The target is the Tle cognate immunity protein 4 C-terminal domain-containing protein from bacteria.

Target sequence: MNEGWQHDDYLIVFTQQESVAAMSAYRFDHYLPGYTLLGLKNWDDFIVINASGVMLTVPTVPLDGSYAAPFELPAQISLEADPRFSGKIKWQLKPLAFGGDPTDDTNLAWISHEQHAELVVWWNAQYKSAKAQPSNS

Starting minibinder sequence: MSESERREARGEIKKVFRQYLIQFPGDHEEIARQALSYARRYADRFSEEDAEEVAEIYEEIKDKYEEVLAEGGDPFVYLSQ

All structures and changes in binding described here are computational predictions, not measurements.

The mutant combining F76E and S80A shows a large loss of predicted affinity against the template, the best design so far and initially the starting sequence. In the template's fourth helix, Phe76 packs against target Pro59 and Tyr67, and Ser80 makes a backbone hydrogen bond to target Lys41. The mutant has no reliable pose, perhaps because glutamate suits that nonpolar surface poorly.

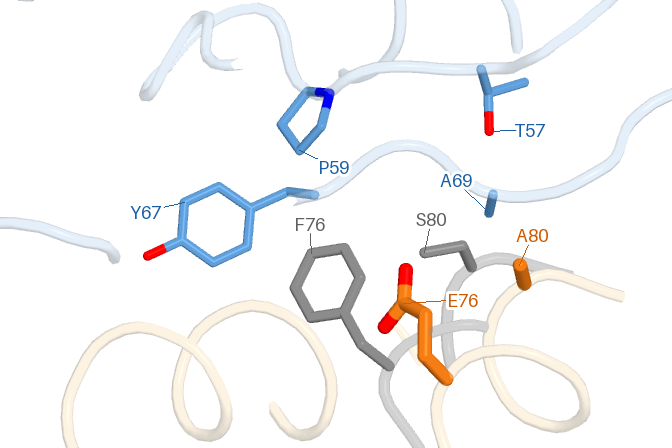
S80A and F76E near target Thr57, Pro59, Tyr67 and Ala69, with old side chains gray, new ones orange and target residues blue. These views use one predicted model apiece and draw its polar contacts as dashes; a bond that most other predictions lack is treated as absent in the text.

Following R7Y and K15V in the first helix, predicted affinity falls sharply. Binder Arg7 and Lys15 form salt bridges with target Asp8 and Asp44, respectively. Neither replacement is charged, which may explain why no dependable pose emerges.

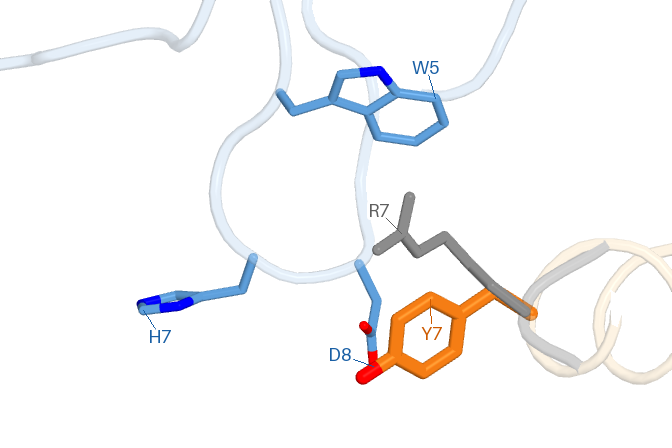
R7Y, overlaid on the template's pose, near target Trp5, His7 and Asp8.

Taken alone, V77A may well make predicted binding far weaker. Binder Val77 rests on target Pro70, and with alanine the complex cannot be placed confidently, suggesting that this small hydrophobic contact matters.

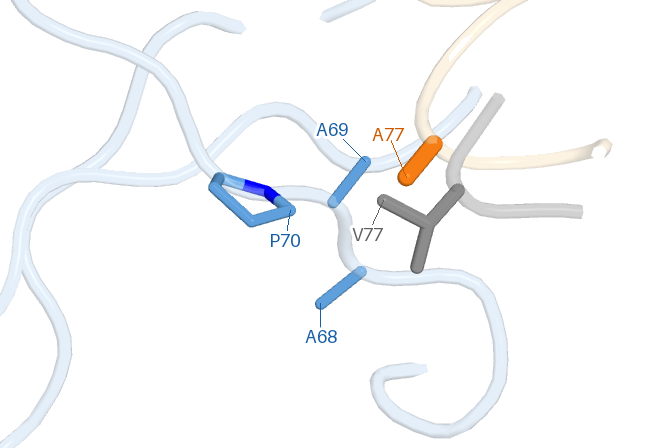
V77A beside target Ala68, Ala69 and Pro70.

The R7N/I22L mutant should, by prediction, bind less tightly than the template. Asparagine cannot keep the salt bridge to target Asp8, and leucine reshapes a side chain lying against target Pro62 and Tyr67. The pose is uncertain, and either substitution could be responsible.

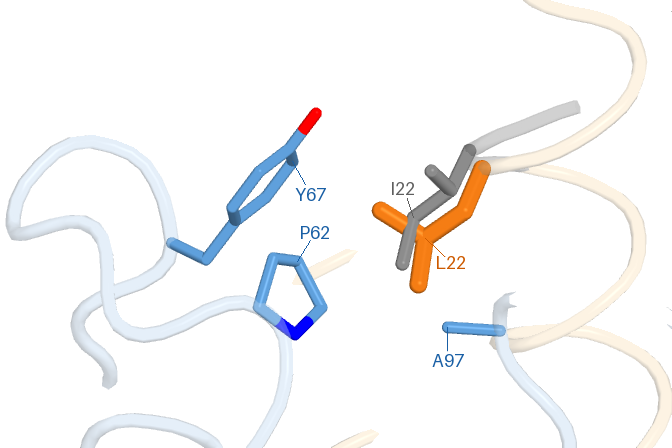
I22L near target Pro62, Tyr67 and Ala97.

With E8M and I22R, the modelled binder greatly underperforms the template. Binder Glu8 has no steady target contact here, so the likelier cause is arginine bringing charge to the nonpolar site of Ile22, although no reliable pose confirms this.

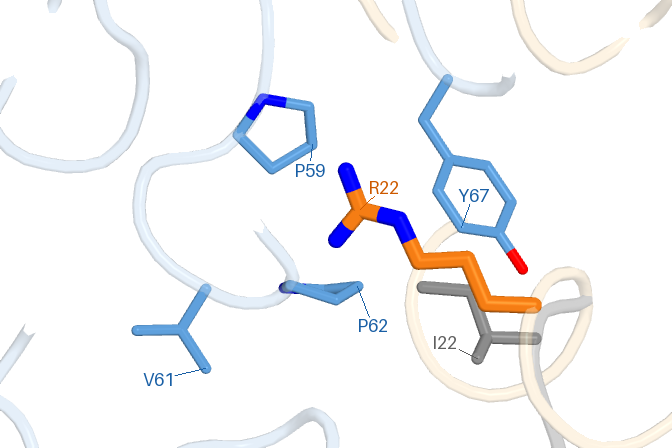
I22R, overlaid on the template's pose, near target Pro59, Val61, Pro62 and Tyr67.

The S80E substitution is a major predicted setback. Glutamate could in principle keep the backbone hydrogen bond to target Lys41, yet no convincing pose remains. Its size, or its charge near target Asp45, may be unfavorable.

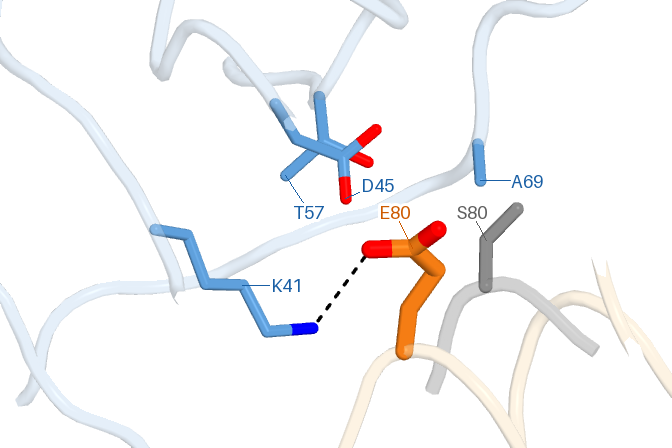
S80E among target Lys41, Asp45, Thr57 and Ala69.

Together, R7K, K15E and Y38Q give a large loss of predicted affinity. Binder position 7 stays positive, but position 15 now matches the charge of target Asp44, and position 38, in the second helix, loses the ring that packs on target Pro102 and Thr103. Without a trustworthy pose, these effects cannot be separated.

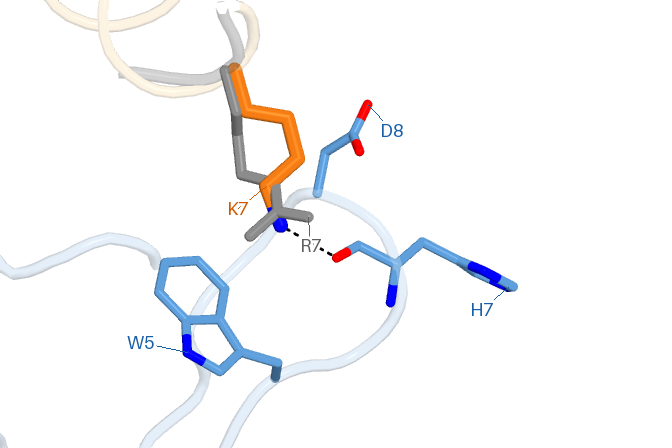
R7K near target Trp5, His7 and Asp8.

Predicted affinity decreases after K15T. Binder Lys15 packs against target Asp44 and Leu96 and pairs with the aspartate's charge, whereas threonine only grazes Asp44. That pairing apparently outweighs any repulsion from nearby target Lys90.

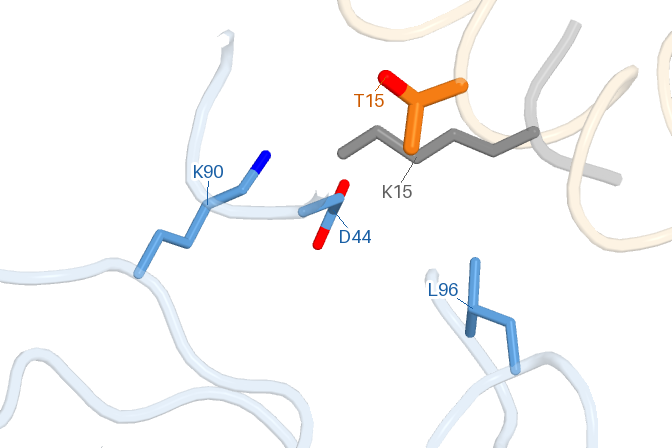
K15T near target Asp44, Lys90 and Leu96.

The E3K/Y38F mutant may well bind more tightly, according to the prediction, and becomes the template. Binder position 3 has no steady contact before or after, and Phe38 keeps the packing on target Pro102 and Thr103, so the hydroxyl seems dispensable. Binder Arg7, Gln19 and Gln23 gain hydrogen bonds to the target backbone at His7, Ala97 and Leu96, respectively, while Arg7 loses its salt bridge to Asp8. Neither substitution can be credited alone.

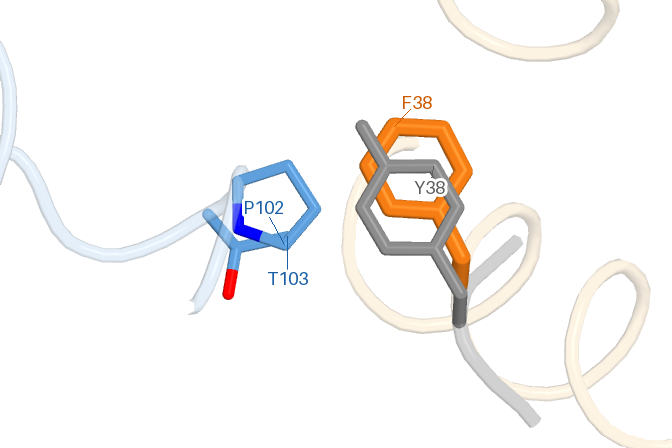
Y38F beside target Pro102 and Thr103.

The mutant carrying E12R, I22V and F76A is expected to bind far less tightly than this template. Charge reversal removes the partner of target Lys90, while the other substitutions shrink the side chains covering target Pro62 and Tyr67. Each could contribute to the absence of a credible pose.

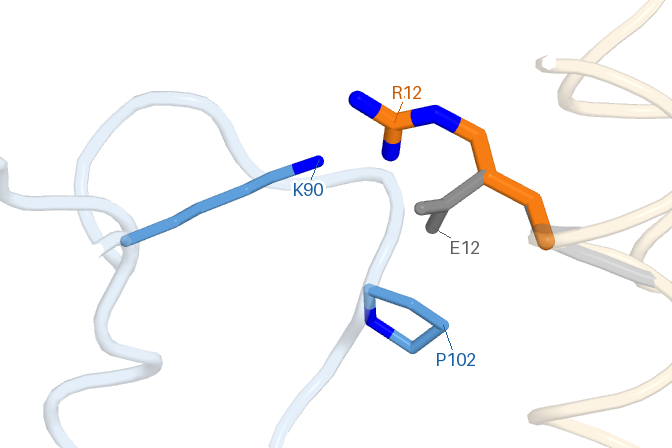
E12R, overlaid on the template's pose, near target Lys90 and Pro102.

Assessed computationally, the K15S mutant underperforms the template. Serine hydrogen-bonds to target Asp44 but gives up the salt bridge and the packing on target Leu96. Binder Glu8 gains a salt bridge to target Arg84, while Gln23 loses its backbone partner. As with threonine, a short neutral side chain seems a poor replacement for lysine.

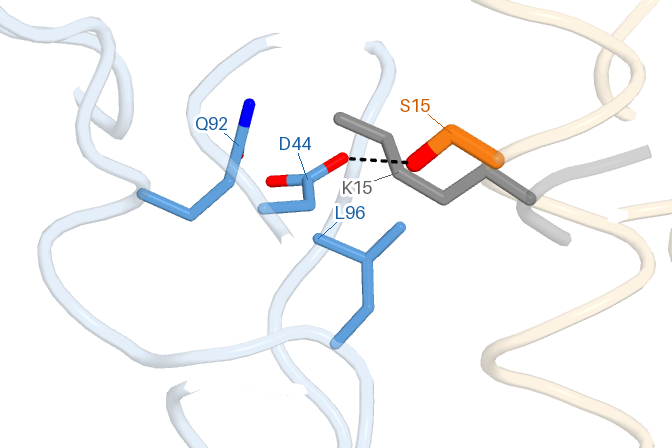
K15S near target Asp44, Gln92 and Leu96.

For G11A, the prediction is a major setback. Binder Gly11 has no steady contact, and the added methyl group only brushes target Asn42. Binder Arg7 and Glu8 gain salt bridges to target Glu80 and Arg84, so the contacts do not explain the decline.

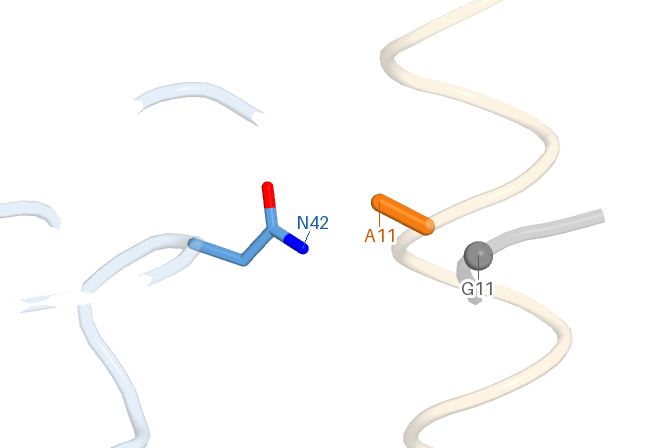
G11A beside target Asn42.

Combining R7Y, K15H and F38W brings a large loss of predicted affinity and leaves the pose unresolved. The mutant replaces the positive residues facing target Asp8 and Asp44 and enlarges the ring against target Pro102. Lost charge pairing and crowding are both plausible causes.

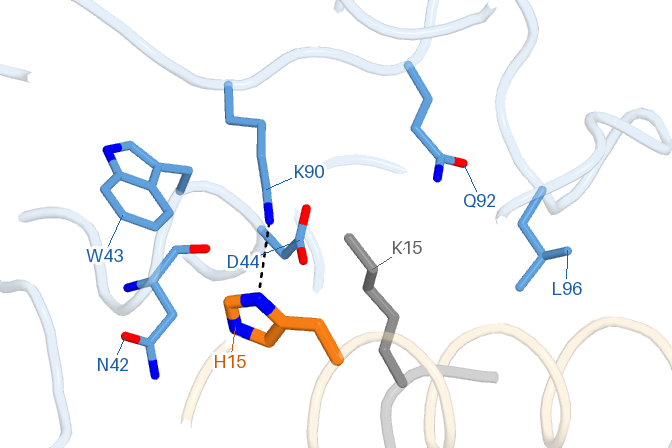
K15H among target Asn42, Trp43, Asp44, Lys90, Gln92 and Leu96.

Following G11A, R18K and R45K, predicted affinity increases greatly, and this mutant becomes the template. Binder Ala11 now packs on target Asn42, Lys18 preserves the salt bridge to target Asp45, and Lys45 forms one with target Asp105 where arginine had no steady contact. Binder Ser4, Arg7 and Glu8 also gain polar contacts with target Asp82, Glu80 and Arg84, although Lys15 leaves target Leu96. Since G11A alone fares badly, the gain appears to need one or both lysines.

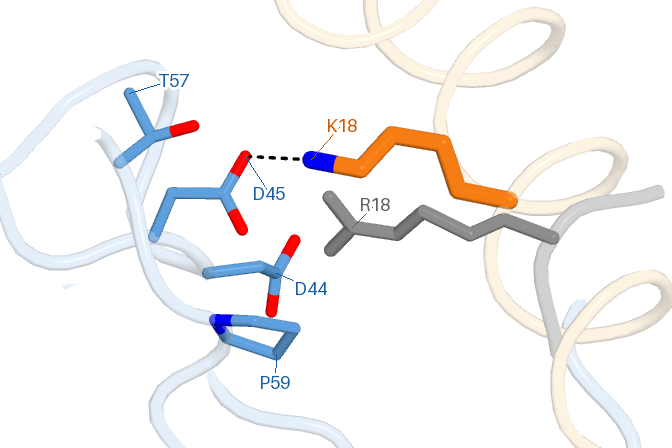
R18K near target Asp44, Asp45, Thr57 and Pro59.

The mutant with E8L, I22L and Q81H may well have far weaker predicted binding. Binder Leu8 trades salt bridges with target Arg84 and Lys90 for packing on Trp43, and Leu22 keeps target Tyr67 but loses Pro62. Binder His81 adds a hydrogen bond to the backbone of target Pro70, which apparently cannot compensate.

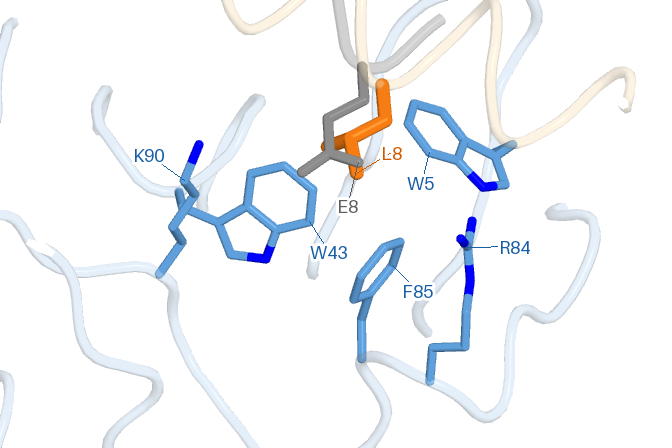
E8L among target Trp5, Trp43, Arg84, Phe85 and Lys90.

The R10A/F76L mutant should bind far less tightly, the model indicates. Binder Ala10 loses arginine's salt bridge and packing with target Asp8, while Leu76 retains target Tyr67 but not Ala69. Binder Ser4 also loses its hydrogen bonds to target Asp82 and Arg84, so the damage may be spread across the interface.

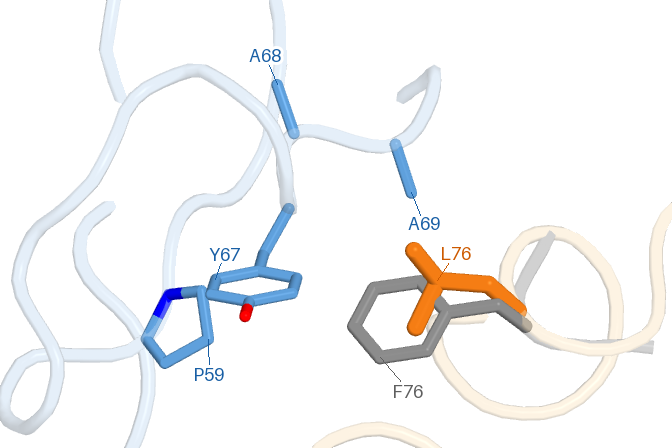
F76L near target Pro59, Tyr67, Ala68 and Ala69.

With Q23F and S80Q, the modelled binder falls far short of the template. Binder Phe23 packs on target Pro62, Ala97 and Tyr127, which glutamine does not, and Gln80 adds hydrogen bonds to target Asp45 and Thr57. However, binder Val16 and Val77 lose target Pro102 and Pro70, suggesting that the larger side chains displace existing packing.

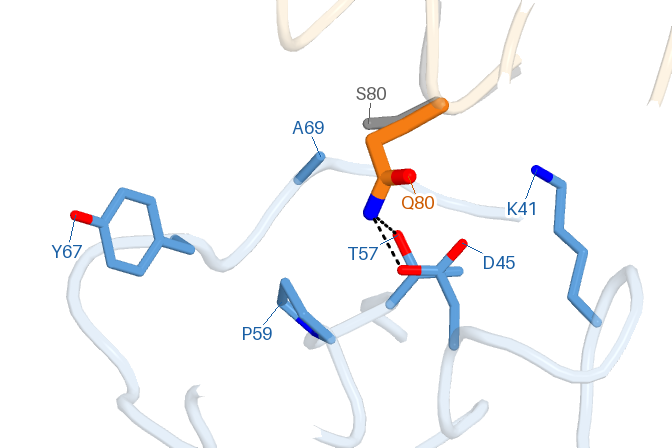
S80Q among target Lys41, Asp45, Thr57, Pro59, Tyr67 and Ala69.

The R41A substitution is a predicted improvement and is carried forward. In the second helix, alanine gives up arginine's salt bridge to target Asp101 and hydrogen bond to Thr103, but still packs on Thr103, while binder Arg7 regains packing on target Asp8. The contacts do not readily explain the gain, though arginine's bonds may not repay the cost of immobilizing a long, solvated side chain.

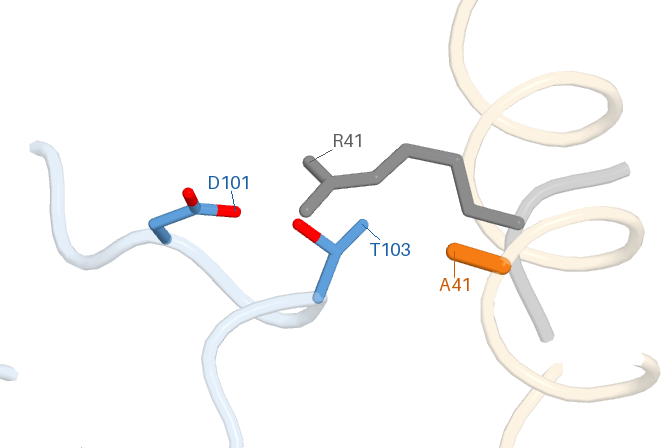
R41A near target Asp101 and Thr103.

This last mutant is the best design overall. It carries E3K, G11A, R18K, Y38F, R41A and R45K, has a confidently modelled interface, and is predicted to bind far better than the starting sequence.

Final sequence: MSKSERREARAEIKKVFKQYLIQFPGDHEEIARQALSFARAYADKFSEEDAEEVAEIYEEIKDKYEEVLAEGGDPFVYLSQ

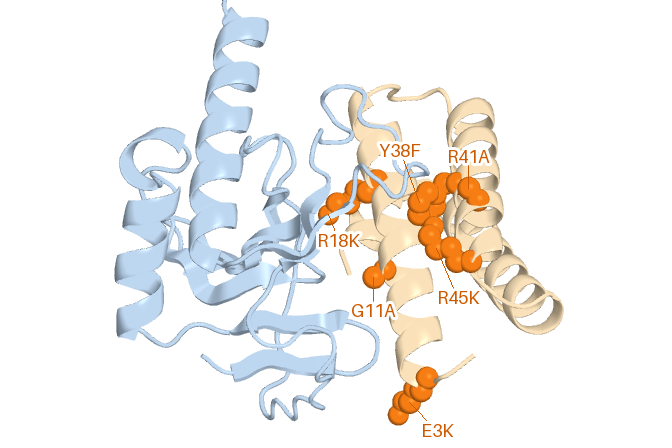
The final complex, with the target pale blue, the binder pale orange and side chains that differ from the start as orange spheres.

For this target, the predictions favor a first helix with complementary charges. Positive residues at binder positions 3, 7, 10, 15 and 18 meet target Glu80, Asp8, Asp44 and Asp45, with Lys15 the most directly supported. Binder Glu8 and Glu12 face target Arg84 and Lys90, and Lys45 on the second helix reaches target Asp105.

The predictions also favor close hydrophobic packing around the target's prolines: binder Ile22 and Phe76 on the Pro62 and Tyr67 region, Val77 on Pro70, and Val16 and Phe38 on Pro102. Small residues suit binder positions 41 and 80, while alanine at 11 is favored only alongside the accompanying lysines. They disfavor removing the paired charges at positions 7 to 15, shrinking or charging the hydrophobic residues, and adding bulk that gains new contacts at the expense of established packing, although much of this evidence comes from combined substitutions.